Researcher: A tryptophan juts from a helix on our target, an anti-anti-sigma regulatory factor from Sphaerisporangium. The binder is a nanobody, numbered sequentially.

The target reads: MTSMVVSSRFVVIGLRGHLGPSTYSALKERLAWALALMLPPRIIVDVSELASARTEGVTVLRNGTDHARAAGGLLLVCGNAAVLGSAEEGGPLDVRSTMGEAIREIALHGGDQGSGQPSG

The starting binder reads: QVQLQESGGGLVQPGGSLRLSCAASGLTSSFYAMSWYRQAPGKERELVATTLSRGDYTQYADSVKGRFTISRDNAKNTVSLQMNSLKPEDTAVYYCNLLAFSGSDLYDYWGQGTQVTVSS

Here is the predicted structure of the unmutated complex.
């Protein structure tokens, strides 16, 4: 697991290998840090090198996503989202195919889009 | 339930120092971030500093870097903020925040706040 703060704009958390009982505490710690780091939260979780994920780990990601939205920010998942299983059916994960797409979305959500003007 | 108690606020002259403390009670999780926020009259609440319960992830707002130091005592679930070289612009109510996972659920707790006033 890796993380990088990109200026004060967003945080990237990279997941690799298996998301399961031996890695839940590390994920929880990193998400709690990222969610508290900036207001509103702006987070990208890269799962492109994630081989498998168990349900509890997906639920941690989902609850982090819901928290970021409630705080006026967002948490995006990018890469091979199929590894997260039926999470696409469960709905609240914000998935993008690539890191580039996720970064673009974060930049739009960061308030530079239409400053002073609500977008439709 | 989790309760946060801030202490150490007060009146200080410009250039002076204060040390804030926040103790968490009722906490059942070891996976949390503790943060200091501040809110001046008529302004939005802003992050001052954040740290994890475990690991070395610490971040500061640009306006306080080099002047403020956050530290933690995990045995007592306490976080402190050493504030040096205080300026009138640091005048605010300072809030302790704790963001924690309990299982896979995420909880956000706030203290009552402690007043810091920097004035001649």
């Amino acid at each position: 697991m890796t993380s990088m703060v990109v200026s004060s704009r967003f945080v990237v958390i990279g997941l690799r290998g298996h998301l399961g009982p031996s890695t839940y505490s590390a994920l929880k710690e990193r998400l709690a840090w990222a969610l508290a780091l900036m207001l509103p939260p702006r987070i990208i979780v890269d799962v492109s090198e994630l081989a498998s994920a168990r349900t509890e780990g997906v639920t941690v990601l989902r609850n982090g996503t819901d928290h970021a939205r409630a705080a006026g920010g967002l948490l995006l998942v990018c890469g091979n989202a199929a590894v997260l299983g039926s999470a696409e059916e469960g709905g609240p994960l914000d998935v993008r195919s690539t890191m580039g797409e996720a970064i673009r979305e974060i930049a739009l959500h960061g308030g530079d889009q239409g400053s002073g003007q609500p977008s439709g | 339930q989790v309760q946060l108690q801030e202490s150490g606020g007060g009146l200080v002259q410009p250039g002076g120092s204060l040390r804030l403390s926040c103790a968490a009670s009722g906490l059942t999780s070891s996976f949390y971030a503790m943060s200091w926020y501040r809110q001046a009259p008529g302004k939005e609440r802003e992050l001052v500093a954040t740290t994890l319960s475990r690991g070395d992830y610490t971040q500061y707002a640009d306006s306080v870097k080099g002047r403020f130091t956050i530290s933690r005592d995990n045995a007592k679930n306490t976080v402190s903020l050493q504030m040096n070289s205080l300026k009138p612009e640091d005048t605010a109510v300072y809030y302790c925040n704790l963001l924690a996972f309990s299982g896979s659920d995420l909880y956000d707790y706030w203290g009552q706040g402690t007043q810091v006033t920097v004035s001649s």

Where does it sit?

Modeller: Its CDR2 covers that tryptophan, the target's Trp33, while CDR3 spans this helix and another bearing Asn63 and His67. Every structure and outcome here is predicted, not measured. Each mutant builds on the reference, the best design so far.

Researcher: Up, down or flat: how does Phe101Ile affect binding?

Modeller: Sharply down, by prediction. This CDR3 ring lies between the helices against the target's Lys28, Leu31 and Val60. With isoleucine no reliable pose emerges, perhaps because a shorter, branched chain cannot replace that broad face.

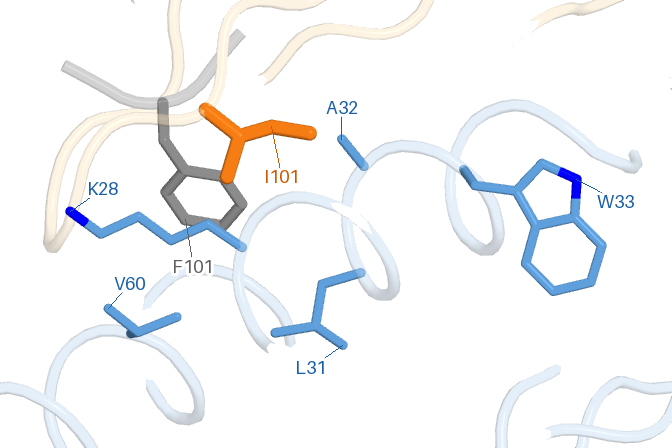
Phe101Ile laid onto the earlier pose near Lys28, Leu31 and Val60, with the old side chain gray, the new one orange and target residues blue. These views use one predicted model apiece and draw its polar contacts as dashes; some don't hold up in repeat predictions, and the text doesn't count them.

Researcher: True or false: Tyr32Asn/Ser104Asp makes a weaker binder.

Modeller: True, it is predicted to weaken. Tyr32 in CDR1 has no steady contact, while Ser104 in CDR3 touches the target's Thr59 and Val60 and hydrogen-bonds through its backbone to Asn63. The mutant's placement is uncertain. A charge beside Val60 may be costly, but either swap could be responsible.

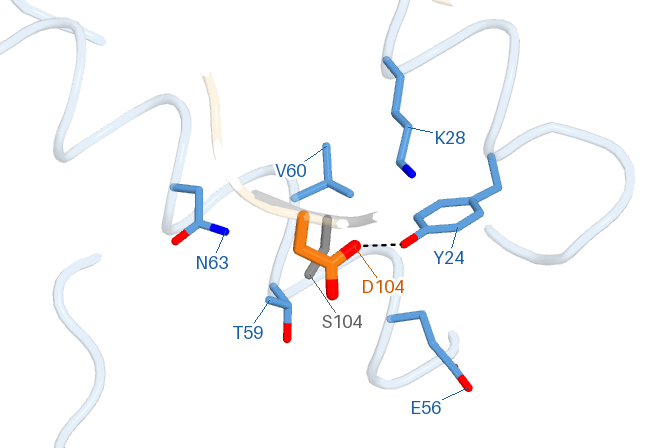
Ser104Asp near the target's Thr59, Val60 and Asn63.

Researcher: Might you tell me whether Gly103Asp/Asp108Gly weakens binding?

Modeller: Yes, the prediction is weaker. In CDR3, Gly103's backbone hydrogen-bonds to the target's Lys28, and Asp108 rests against its His67. The mutant has no dependable pose. The loop may need glycine's flexibility at 103, though the swaps are not separated.

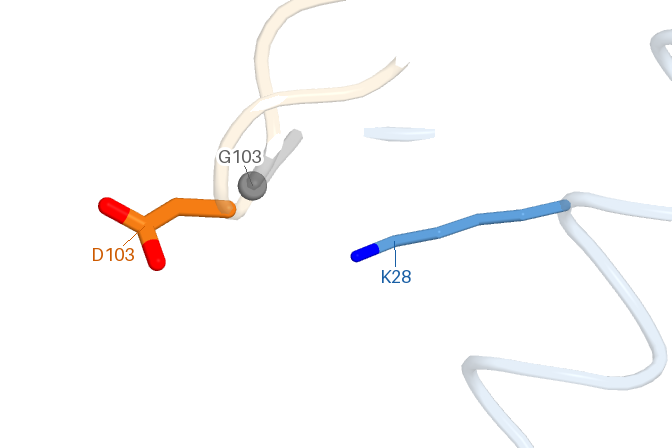
Gly103Asp beside the target's Lys28.

Researcher: Does Leu99Ile weaken or strengthen the association?

Modeller: It strengthens it greatly in the model and becomes the reference. This CDR3 position keeps the target's Ala32, Leu35 and Ala36 but gives up His67. Branching nearer the backbone may suit that shallow hydrophobic patch and leave the histidine more room.

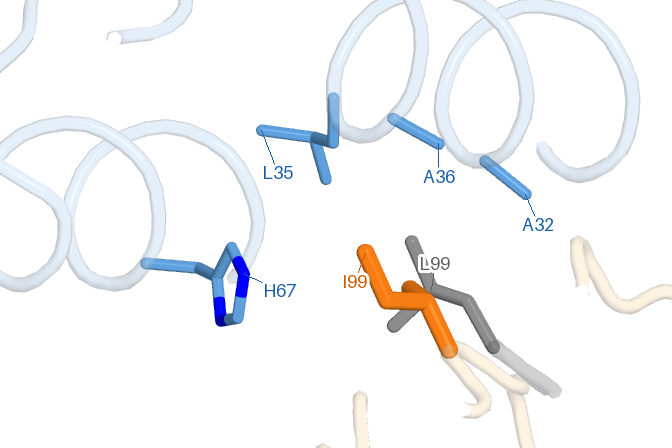
Leu99Ile with the target's Ala32, Leu35, Ala36 and His67.

Researcher: Predict the direction in which Leu52Tyr/Tyr57Ile shifts affinity.

Modeller: Downward; computed affinity drops steeply. Both CDR2 positions still touch the target's Trp33, and Tyr52 and the binder's Arg54 add contact with its Glu29. The contacts do not explain the loss.

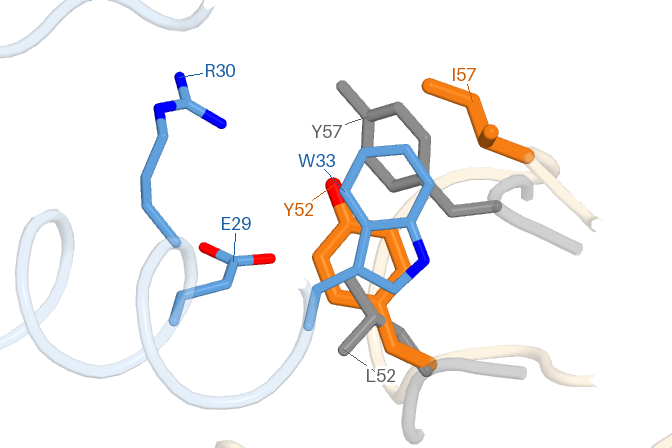
Leu52Tyr/Tyr57Ile around the target's Glu29, Arg30 and Trp33.

Researcher: Suppose Ile99Leu/Asp105Gln were introduced. What would happen?

Modeller: Binding would probably weaken. Leucine again reaches the target's His67, while CDR3 position 105 only grazes its Asn63 with either residue. Undoing the earlier gain at 99 is the likely cause, though glutamine may contribute.

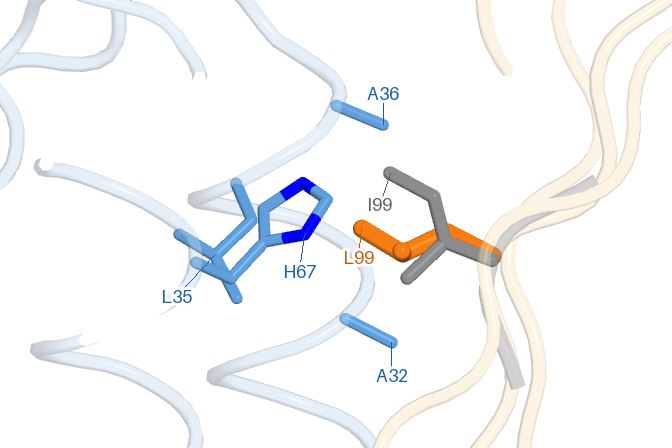
Ile99Leu with the target's Ala32, Leu35, Ala36 and His67.

Researcher: Up, down or flat for Phe101Ser/Leu106Thr?

Modeller: Far down, as modelled, with no trustworthy pose. Small polar residues replace the ring between the helices and the CDR3 leucine against the target's His67. Losing that hydrophobic surface plausibly hurts, particularly as changing 101 alone is already costly.

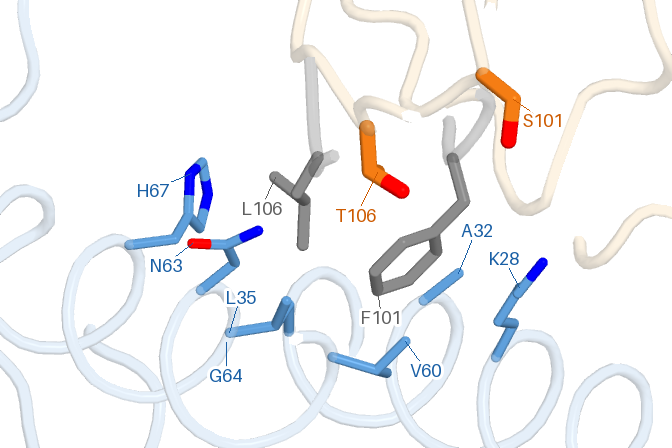
Phe101Ser/Leu106Thr laid onto the earlier pose near the target's Lys28, Val60 and His67.

Researcher: True or false: Leu106Pro/Asp108Ser weakens binding.

Modeller: False, it is predicted to bind far more strongly, and both swaps enter the reference. Where leucine meets only the target's His67, proline also reaches Leu35 and Asn63, while Ser108 largely withdraws from His67. The binder's Phe31 and Phe101 gain the target's Ala32, and Phe31 leaves its Ser25. Proline may brace the loop in a snug shape, but the credit belongs to the pair.

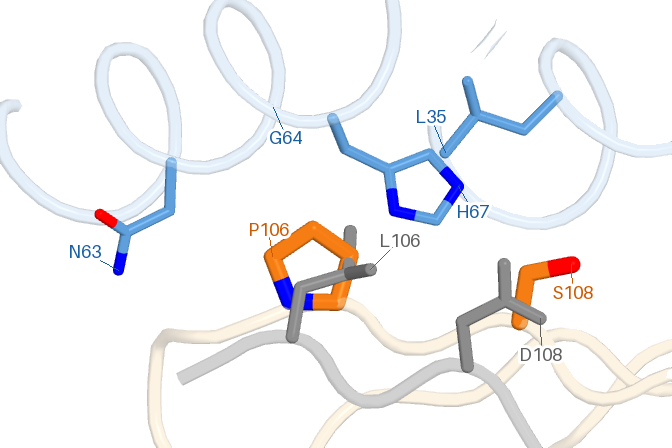
Leu106Pro/Asp108Ser near the target's Leu35, Asn63 and His67.

Researcher: Could you tell me whether Gly103Leu/Ser108Lys makes a weaker binder?

Modeller: Yes, much weaker by prediction. The reference has Gly103's backbone bond to the target's Lys28 and Ser108 just brushing its His67; the mutant cannot be placed reliably. Again a side chain at 103 is suspect, and again a change at 108 clouds the attribution.

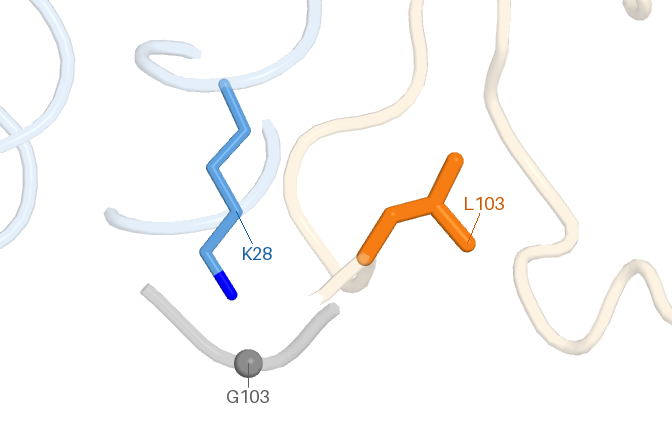
Gly103Leu laid onto the earlier pose beside the target's Lys28.

Researcher: Does Phe101Tyr weaken or strengthen the association?

Modeller: Neither, in the model, so Phe101 stays. Tyrosine keeps the target's Lys28, Leu31 and Ala32 but loses Val60, while the binder's Pro106 gains a backbone hydrogen bond to His67. The aromatic ring seems to be what counts, with a hydroxyl tolerated.

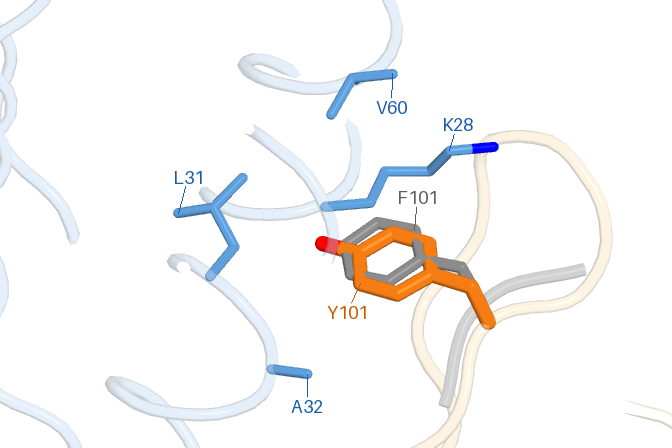
Phe101Tyr with the target's Lys28, Leu31, Ala32 and Val60.

Researcher: Which way does Ile99Phe shift affinity?

Modeller: Downward; a large drop is expected. The ring retains the target's Ala32, Leu35 and Ala36 and extends to His67, as leucine does. The binder's Ala33 gains the target's Trp33, but its Phe31 loses Ala32 and its Trp110 loses Leu39. Extra reach at 99 may push the binder out of its best fit.

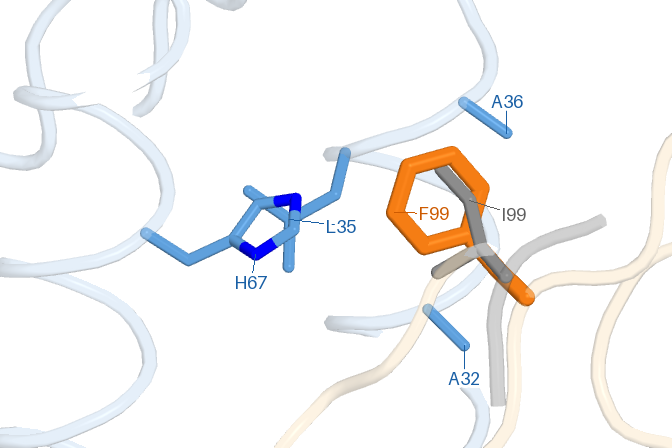
Ile99Phe with the target's Ala32, Leu35, Ala36 and His67.

Researcher: Suppose we introduce Phe31Glu/Ser104Thr. What happens?

Modeller: Binding likely improves, and this becomes the reference. In CDR1, Phe31 touches the target's Glu29 and Ala32; glutamate instead lies along Ser25, Lys28 and Glu29 and hydrogen-bonds to Ser25, a polar stretch that plausibly suits it. Thr104 keeps serine's Val60 contact and Asn63 hydrogen bonds, adding the target's Glu56 and Thr59. The binder's Ala33 also meets Trp33, and its Pro106 bonds to His67.

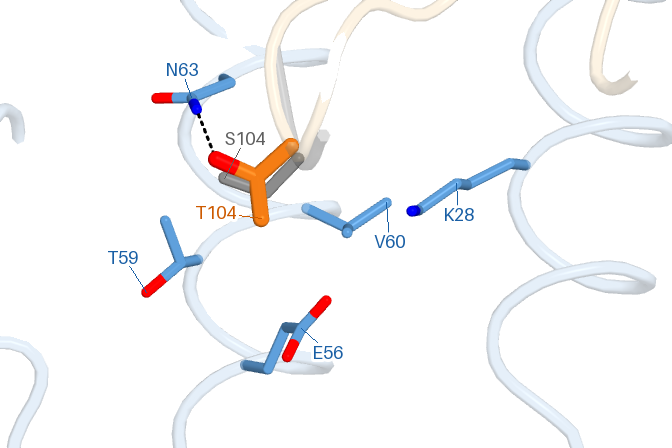
Ser104Thr near the target's Glu56, Thr59, Val60 and Asn63.

Researcher: Up, down or flat for Thr104Leu?

Modeller: Flat, by prediction, so threonine stays. Leucine covers the target's Glu56, Thr59 and Val60 and keeps the backbone bond to Asn63. The side-chain hydrogen bond disappears, so it looks dispensable.

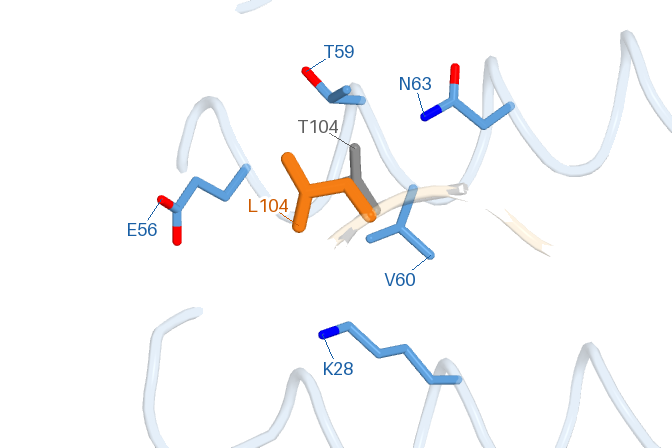
Thr104Leu near the target's Glu56, Thr59, Val60 and Asn63.

Researcher: True or false: Leu52Gly makes a weaker binder.

Modeller: False; modelled binding barely shifts, and the reference stands. Leucine touches the target's Glu29, Arg30 and Trp33, whereas glycine only skims Trp33. The binder's Thr50 moves its contact from Trp33 to Leu37, and its Tyr57 gains a hydrogen bond to Arg30, which may compensate.

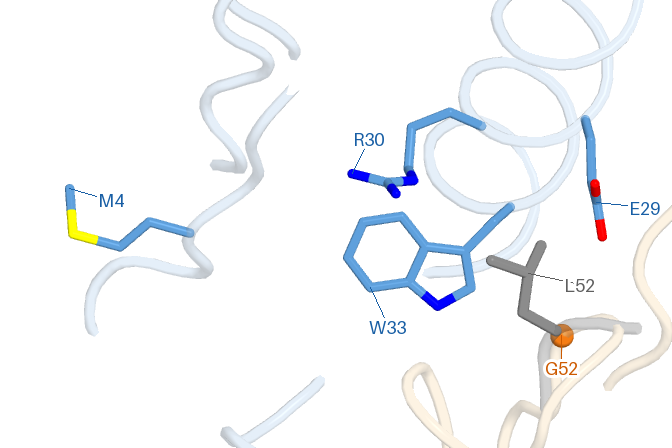
Leu52Gly near the target's Glu29, Arg30 and Trp33.

Researcher: I wonder whether Thr50Val/Phe101Leu weakens binding.

Modeller: Yes, greatly, according to the prediction. Valine in CDR2 still touches the target's Trp33 but cannot make threonine's hydrogen bond to it. Leu101 keeps Lys28 and Leu31 but trades Ala32 and Val60 for Leu35 and Gly64. The binder's Gly103 switches its backbone bond from Lys28 to Asn63, and its Thr104 loses Glu56 and Thr59. CDR3 seems to slip without its ring, though the missing hydroxyl at 50 may matter too.

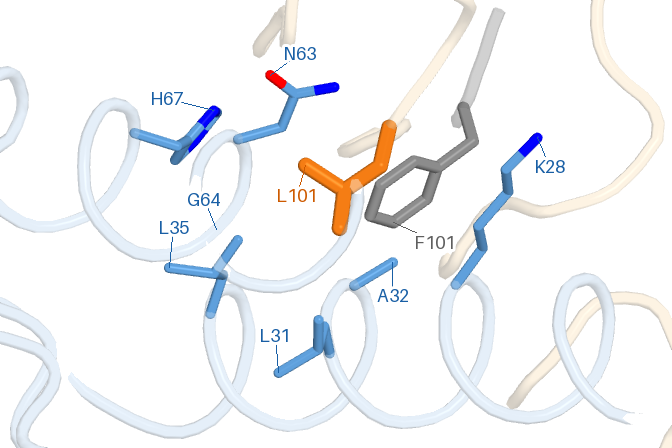
Phe101Leu among the target's Lys28, Leu31, Leu35 and Gly64.

Researcher: Does Thr104Ser weaken or strengthen the association?

Modeller: Neither, as computed, and Thr104 remains. Serine gives up the target's Glu56 and Thr59 while keeping Val60 and the Asn63 hydrogen bonds. Since reverting costs so little, Glu31 probably accounts for most of the earlier paired gain.

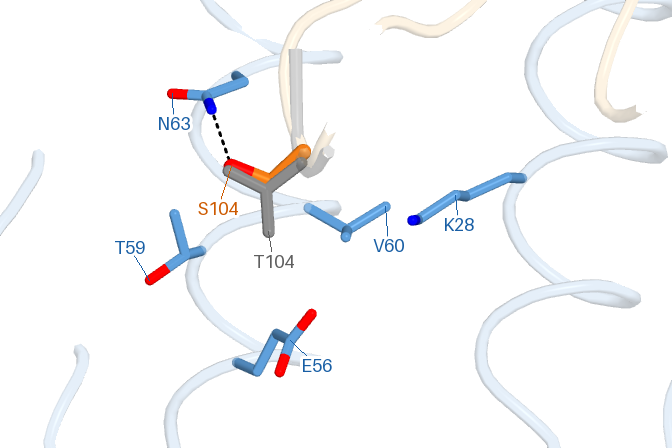
Thr104Ser near the target's Glu56, Thr59, Val60 and Asn63.

Researcher: Predict how Ser30Thr/Tyr57Trp shifts affinity.

Modeller: In neither direction; affinity is likely unchanged, and neither swap is kept. CDR1 position 30 hardly reaches the target's Glu29 either way. Trp57 keeps tyrosine's contacts with the target's Met4 and Trp33 and adds Arg30, while the binder's Arg54 forms a salt bridge with Glu29. These additions bring no clear benefit.

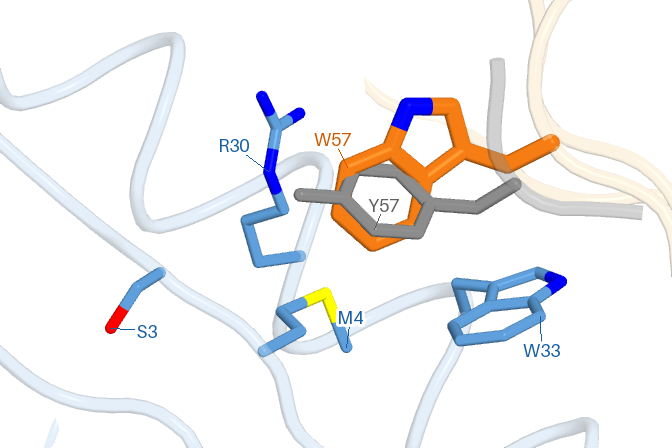
Tyr57Trp with the target's Met4, Arg30 and Trp33.

Researcher: Which design is best overall?

Modeller: The one carrying Phe31Glu/Leu99Ile/Ser104Thr/Leu106Pro/Asp108Ser. It is predicted to bind far better than the start, with a confidently modelled interface.

Its sequence is: QVQLQESGGGLVQPGGSLRLSCAASGLTSSEYAMSWYRQAPGKERELVATTLSRGDYTQYADSVKGRFTISRDNAKNTVSLQMNSLKPEDTAVYYCNLIAFSGTDPYSYWGQGTQVTVSS

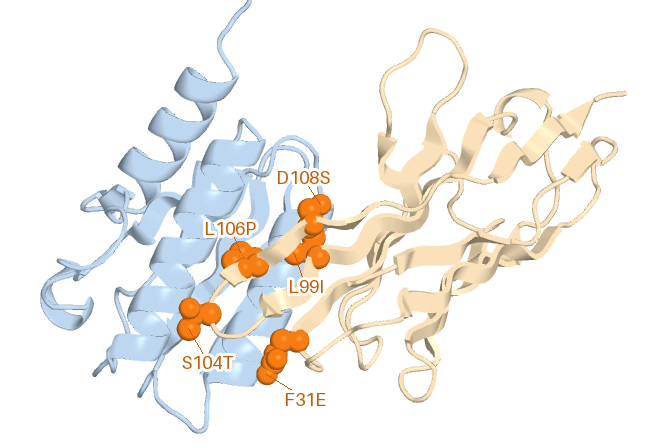
The final complex, with the target pale blue, the binder pale orange and the side chains that differ from the start as orange spheres.

Researcher: So what does this target want from a binder?

Modeller: The predictions favor a closely fitted CDR3 across both helices. That means compact, branched Ile99 on the target's Ala32, Leu35 and Ala36, an aromatic ring at 101 against its Lys28 and Leu31, and Pro106, paired with Ser108, beside its His67. Position 104 holds the target's Asn63 through its backbone and accepts serine, threonine or leucine. In CDR1, glutamate at 31 suits the polar patch around the target's Ser25. Around the target's Trp33, the favored design keeps hydrogen-bonding Thr50 and an aromatic residue at 57, while 52 can shrink to glycine.

The predictions argue against leucine or phenylalanine at 99, a non-aromatic residue at 101, and Tyr52 combined with Ile57. Replacing Gly103 or putting aspartate at 104 also looks risky, though that evidence comes only from paired swaps.